The target is a bacterial GDP-mannose pyrophosphatase: MTSITDKRWLTHSTEEIYDNPWITLTHRHVSAPTGKQGIYGVVHFKNTAIGVIPIDAEGYTWLVGQHRYTLDQYEWEIPEGGALIGESSLAAAQRELREETGIVARRWTSLLKLNTSNSVTDEVARVFLAQDLSFGETEPDDTELLQLRRIPLDDAINMALDGSIADSVAMSALLKLGLLLDRGVLSI

The starting minibinder is: RTLSEAMRGLSEEQAAKVLRRLSVIFGVDDEEFEELMEMFKNNPEDLDDVFPMLSDDYIDSLMAEL

In silico complex, binder last:
């Protein structure tokens, strides 16, 4: 008997339904691992999502507040953006941190990679820690109206714990960092 | 001790096991992993700048699994 992990979805046809600079939506005819035939809608993301947790020498971080169109809600998150075509995830992290907060960092550590919603989309997020900070001018995008909050890192982690931060990238990153610190894998 | 000090004397195969483990944990992609392997081979102290927050105890536990 083959391993159940060898059973996979099979694609028979793909139709592009919608395309813009950020996503492509496709409608597919598929067979499930069980052999049952059906349909599947897939949202392909053209850019990697990027998040950054800046940490200063006093143990503080920065959160970014903004109105989010898709949910019609004001959200507090870590600094976030998208990698440009041809841009490494690290370069995107450096650029987004500078643009949204004015922060330049000299030490960068990869923290995580996650799939944002693996039944709907192939979107991947990368999150980095940024340390050894200095400050310059912000350069937000034309569509962004941002607020900044400098708070203790523990307070940001508690916001992820209590649901005040609901964005999946920010919540996952803060909770992972908190757990890695608690377990002594990382130390600040 | 630092990561580079702990990895001193490892074969490339042993170093790949350690760096692959760290890469999976911290979301490092394949291209970035190859850069880590080049650091190990050419200037291993650079690894300490990539993983500056690893605790001594955790580094020891990684080495114990080789």

Every structure and binding outcome here is computed, not measured.

Could the replacements F26W and P52W give the binder a tighter hold than its parent, the best design so far? No, the predicted hold is looser. Binder F26, in helix 2, lies against target S110, L111 and L186; tryptophan reaches T109 but loses L186 and a backbone hydrogen bond with L112. In a binder loop, W52 adds contacts with target R107 and Q131, while binder M53 loses Q131. Either bulky ring could be responsible.

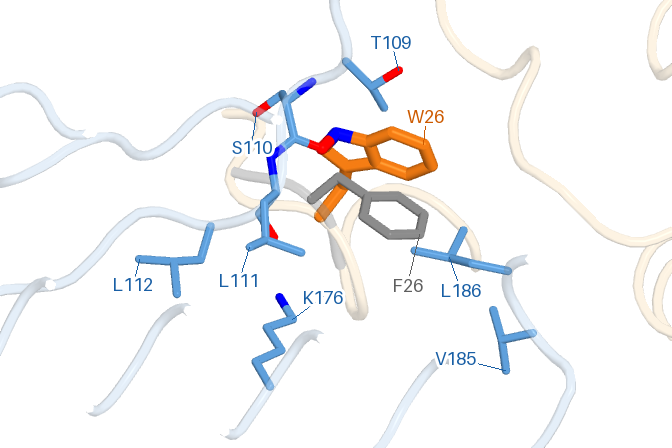
F26W near target S110, L111 and L186, with the old side chain gray, the new one orange and the target blue. The close-ups each come from a single predicted structure, whose polar contacts are dashed; only those that persist from model to model count as bonds in the text.

State whether M53S with S55A is favourable or unfavourable for binding. Favourable, by prediction, and this mutant becomes the parent. Binder M53 rests against target L129, Q131, L186 and I188; serine trades that packing for a hydrogen bond to Q131. A55, in the same loop, gives up a bond to target G184. Both keep their backbone pairing, with S187 and V185 respectively, so a small polar residue at 53 may suit this stretch.

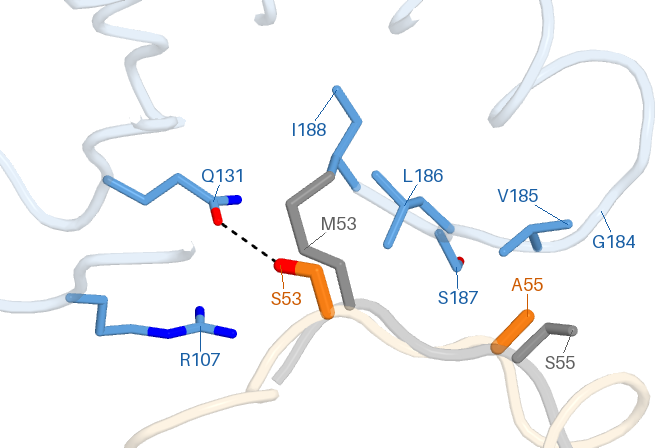
M53S and S55A beside target Q131 and G184 to I188.

I need a binder at least as good as the parent. Does the F26Y, V50Y mutant clear that bar? No, it is predicted to fall far short, with no reliable placement on the target. Tyrosine puts a hydroxyl where binder F26 meets the greasy target residues L111 and L186. It also enlarges binder V50, in helix 4, which only grazes target W108 and T109.

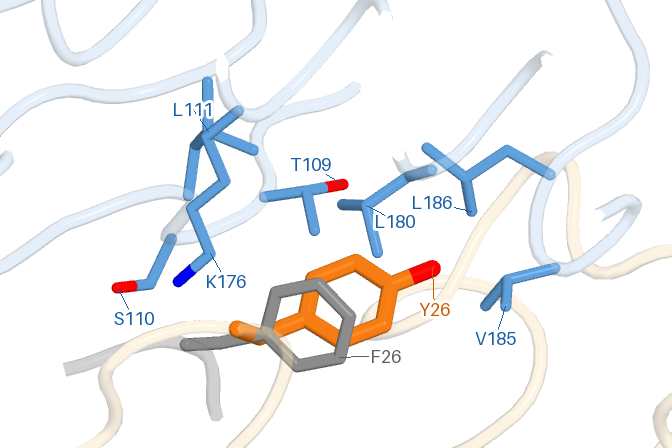
F26Y near target S110, L111 and L186.

Characterise the effect of V28Y with A55S on binding. Neutral: predicted binding is about the same, and the parent stays. Binder loop residue V28 only brushes target S110 and R126, whereas tyrosine settles against S110. S55 restores the hydrogen bond to the backbone of target G184. These added contacts bring no evident benefit here.

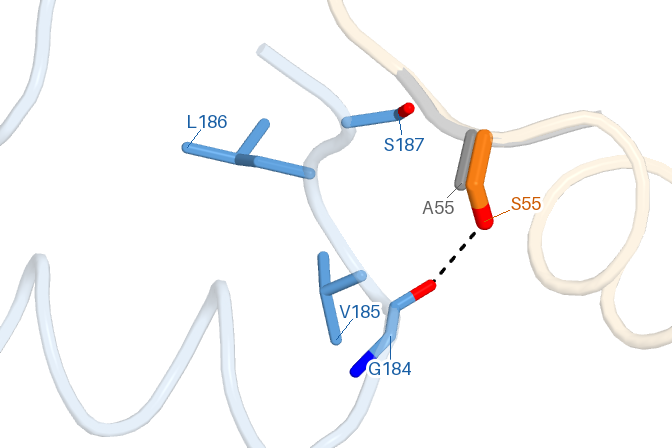
A55S beside target G184 and V185.

Would P52V with A55V be a gain or a loss for binding? A large predicted loss, with no dependable model of the complex. In the parent, binder P52 skims target R107 to T109, and A55 pairs with the V185 backbone. Removing proline's rigidity or adding a branched side chain beside that pairing could distort the loop.

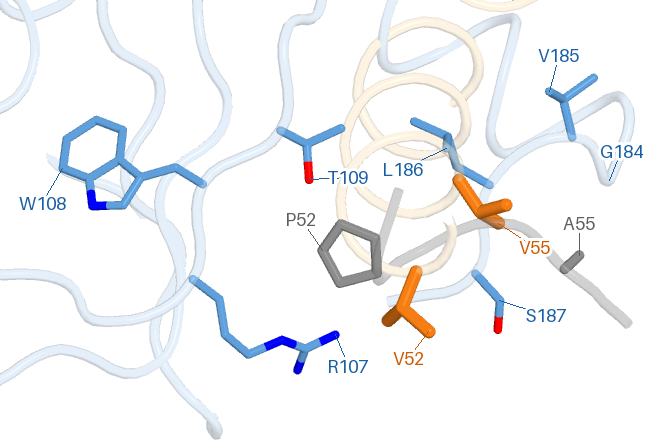
P52V and A55V, laid onto the parent's pose, near target T109 and V185.

Could A55P with Y58F tighten the binder's hold? No, the modelled hold is far looser. P55 touches target L186, but proline has no amide hydrogen, and the backbone bond with V185 disappears. F58, in helix 5, still lies against target V185 as tyrosine did. Binder F51 and P52 gain contacts, but F26 loses its packing on target S110 and L111, and S53 its bond to Q131, suggesting a wider shift.

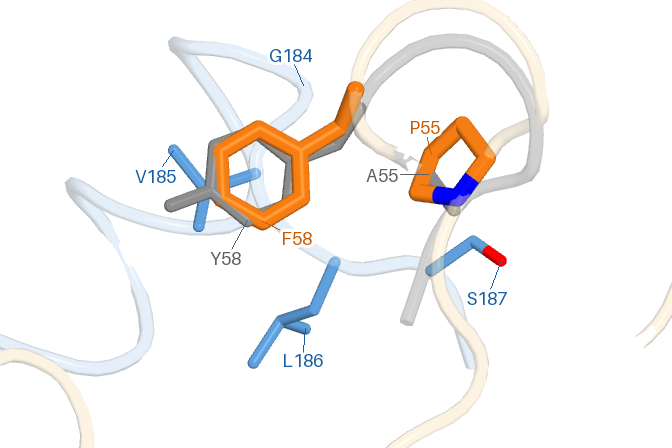
A55P and Y58F near target V185 and L186.

State whether I25V with Y58V helps or hurts binding. It is predicted to hurt badly, and the binder finds no convincing position. Binder I25, in helix 2, bonds to target K176 through its backbone, which valine could also do. Both side chains shrink, however, and valine at 58 probably covers target V185 less well than a ring.

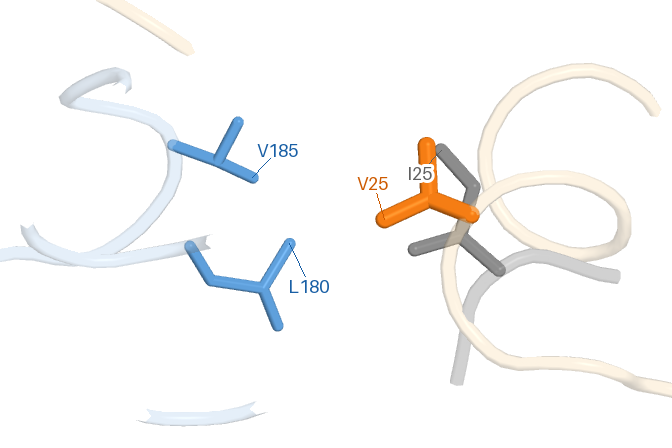
I25V near target L180 and V185.

I need to match the parent or beat it. Does the I25L, Y58V mutant qualify? No, it falls far short in the prediction. Binder L25 keeps the bond to target K176 and V58 still touches V185, so the contacts do not explain the drop. Y58V is shared with the previous mutant, making it the likelier cause.

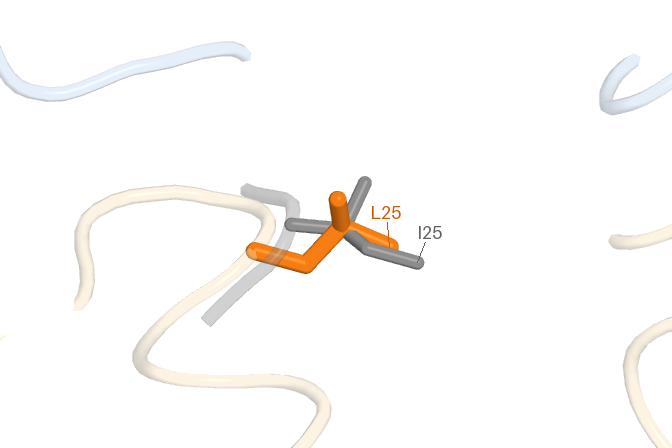
I25L, with no target residue close enough to be drawn.

Characterise the effect of E32N with Y58L. Strongly unfavourable: predicted binding suffers and no trustworthy complex emerges. Binder E32, in helix 3, forms a salt bridge with target R126 that neutral asparagine cannot make. Leucine keeps position 58 hydrophobic but takes the flat ring off target V185. Either loss could matter.

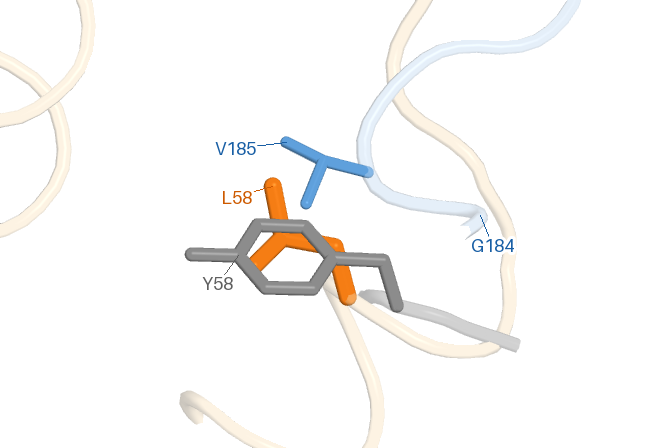
Y58L near target G184 and V185.

Would L54Y with Y58I be a gain or a loss? A large loss is predicted, with the binder's placement uncertain. Binder loop residue L54 makes only glancing contact with target V185 and L186. A ring there apparently cannot make up for the one removed from 58, and might itself disturb the loop.

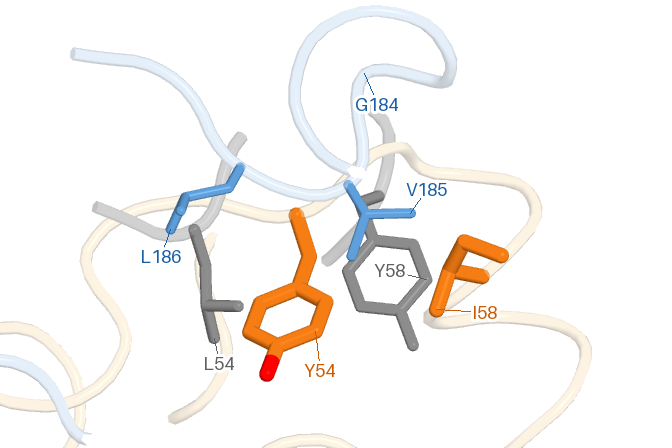
L54Y and Y58I near target V185 and L186.

Could P52W with A55S give a tighter hold? Yes, the predicted hold is tighter, and both replacements are carried forward. Binder W52 lies against target R107, a good partner for an aromatic ring, and its backbone bonds to W108 and T109. S55 regains target G184. Binder D49 adds a salt bridge to R107, V50 pairs with the S110 backbone, and F26 reaches L180. Since A55S brought no gain alongside V28Y, W52 is the likelier contributor, which also casts suspicion on F26W in the first mutant.

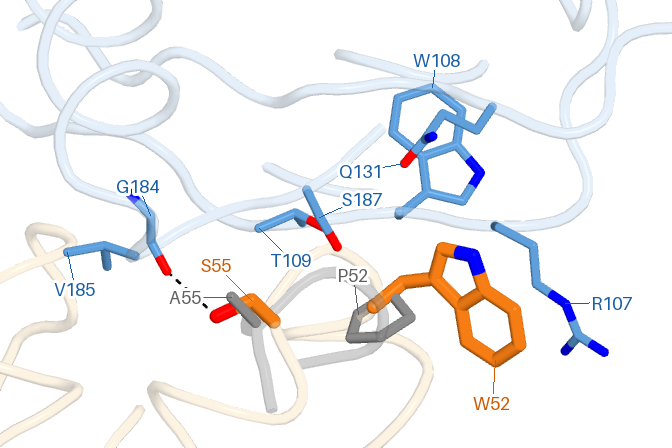
P52W and A55S near target R107, T109 and G184.

State whether E32M with L54F is favourable or unfavourable. Unfavourable, according to the model. Binder F54 gains packing against target L186, but uncharged M32 forfeits the salt bridge with R126. Binder D29 takes up that arginine, apparently without making good the loss, though F54 may carry its own cost.

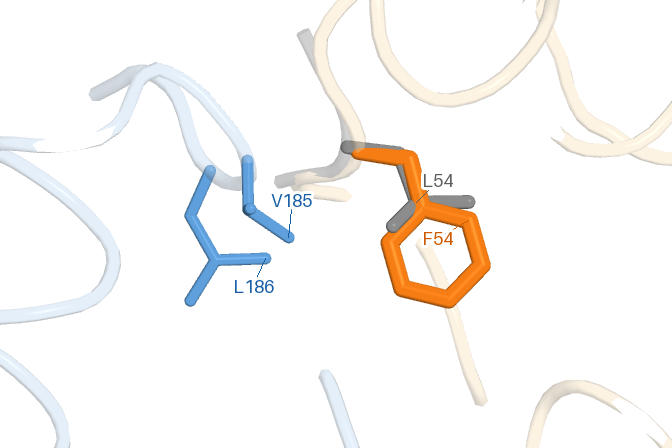
L54F beside target V185 and L186.

I need something no weaker than the parent. Does the L54F, Y58N mutant meet that standard? No, it is expected to fall far short, and no credible binding position appears. Small, polar asparagine is a poor substitute for binder Y58 against hydrophobic target V185. F54 was compatible with a bound model in the previous mutant, which points toward Y58N.

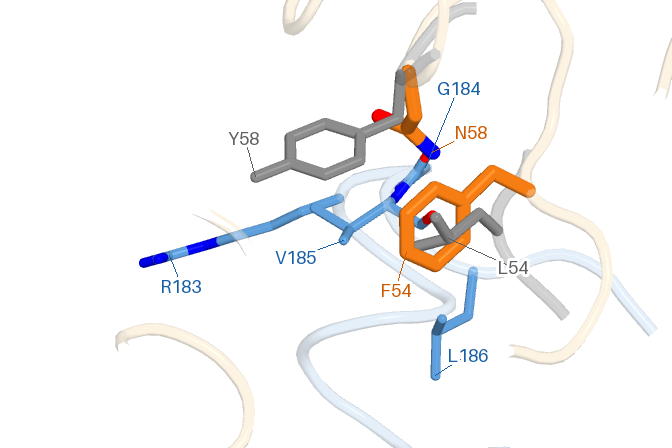
L54F and Y58N, laid onto the parent's pose, near target V185 and L186.

Characterise the effect of I25M with L54E. Neutral: computed binding is essentially unaltered, so the parent is kept. Binder M25 preserves the backbone bond to target K176, and E54 rests against L186, probably through the carbon part of its side chain. Neither position seems to require its original residue.

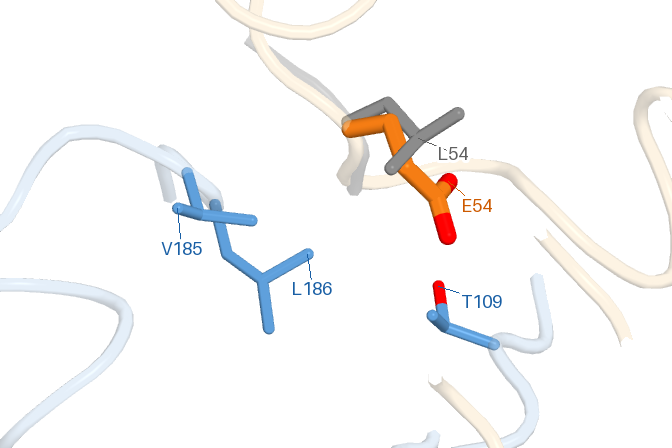
L54E near target T109, V185 and L186.

Would F26Y with D49V be a gain or a loss? A large predicted loss, leaving no well-defined complex. Binder F26 sits among target L111, L180 and L186, where a hydroxyl may be hard to accommodate, as the earlier F26Y mutant also suggests. Valine cannot keep the salt bridge from binder D49, in helix 4, to target R107.

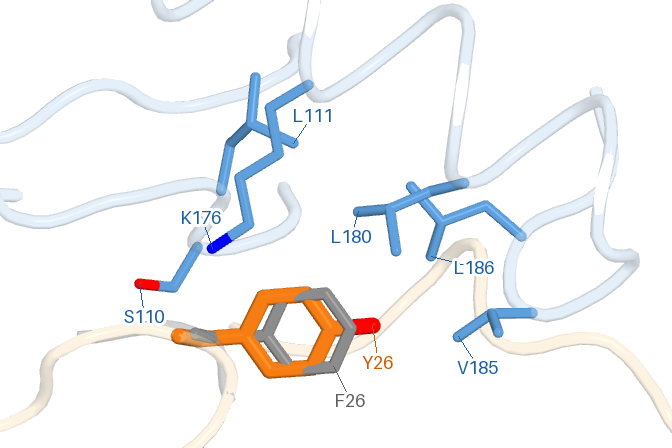
F26Y near target L111, L180 and L186.

Could G27E with V28Y tighten the hold? Yes, the predicted hold is far tighter, and this mutant becomes the parent. Binder loop residue G27 offers only a backbone bond to target R126. Glutamate instead lies along L112, bonds to the K113 backbone and forms a salt bridge with K176. Y28 packs against target S110 and bonds to its backbone, as binder V50 no longer does. Binder F26 exchanges target L111 and L180 for T109 and V185. V28Y was in a neutral mutant earlier, so E27 probably matters most, though the two may cooperate.

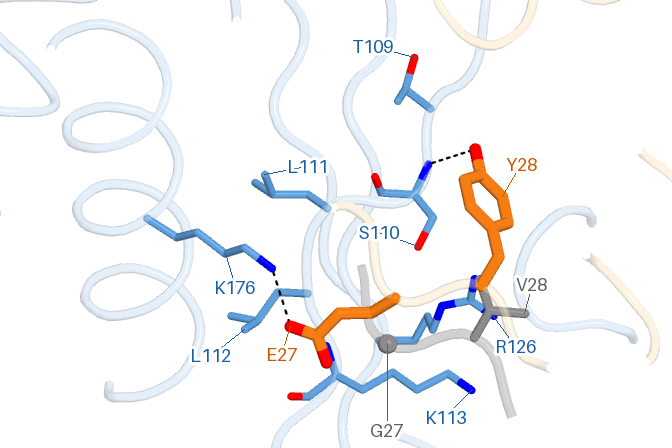
G27E and V28Y near target S110, L112, K113 and K176.

State whether F26L with Y28T is favourable or unfavourable. Strongly unfavourable in the prediction. Binder L26 keeps its backbone bond to target S110 but loses the ring's packing on T109, S110, V185 and L186. T28 barely reaches S110, and binder S53 gains only a contact with L186. These smaller side chains probably leave the target strand poorly covered.

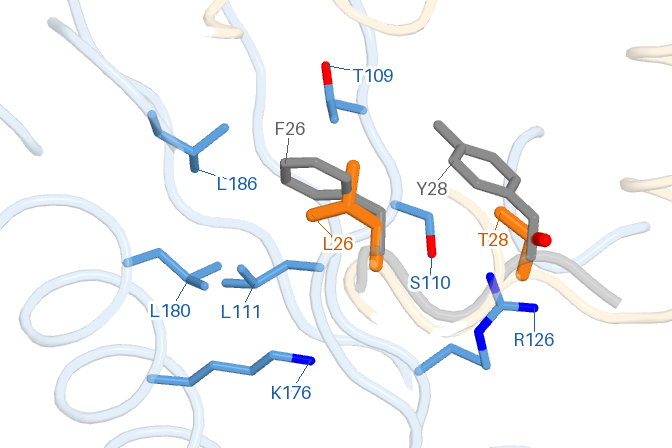
F26L and Y28T near target T109, S110 and L186.

The best design overall is the G27E, V28Y mutant, which also carries P52W and M53S and is predicted to bind far better than the start: RTLSEAMRGLSEEQAAKVLRRLSVIFEYDDEEFEELMEMFKNNPEDLDDVFWSLSDDYIDSLMAEL

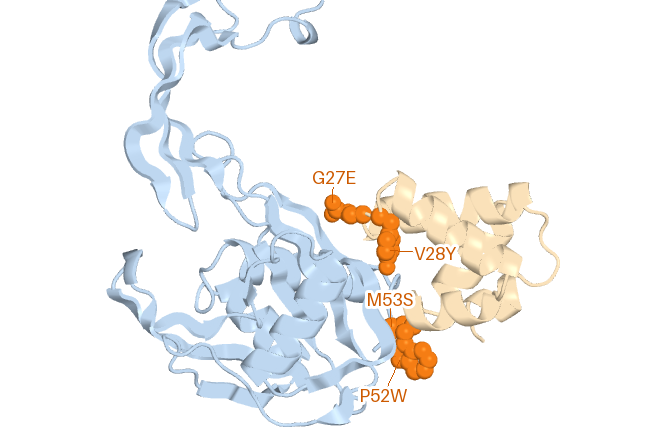
The final complex, with the target pale blue, the binder pale orange and the side chains that differ from the start as orange spheres.

For this target, the predictions favour a binder that covers the strand from R107 to L112 and pairs with the backbone of the tail from G184 to S187. Aromatic binder residues appear to carry the packing: phenylalanine at 26 against T109, S110, V185 and L186, tyrosine at 28 on S110, tryptophan at 52 on R107 and Q131, and tyrosine at 58 on V185. Acidic residues at binder 27, 32 and 49 complement target K176, R126 and R107. Serine suits binder 53, where it bonds to target Q131, and serine or alanine suits 55. Binder positions 25 and 54 tolerate some variation.

The predictions argue against replacing F26 or Y58, removing the charge at 32 or 49, and putting proline or valine at 55. Because replacements always came in pairs, each preference remains an inference.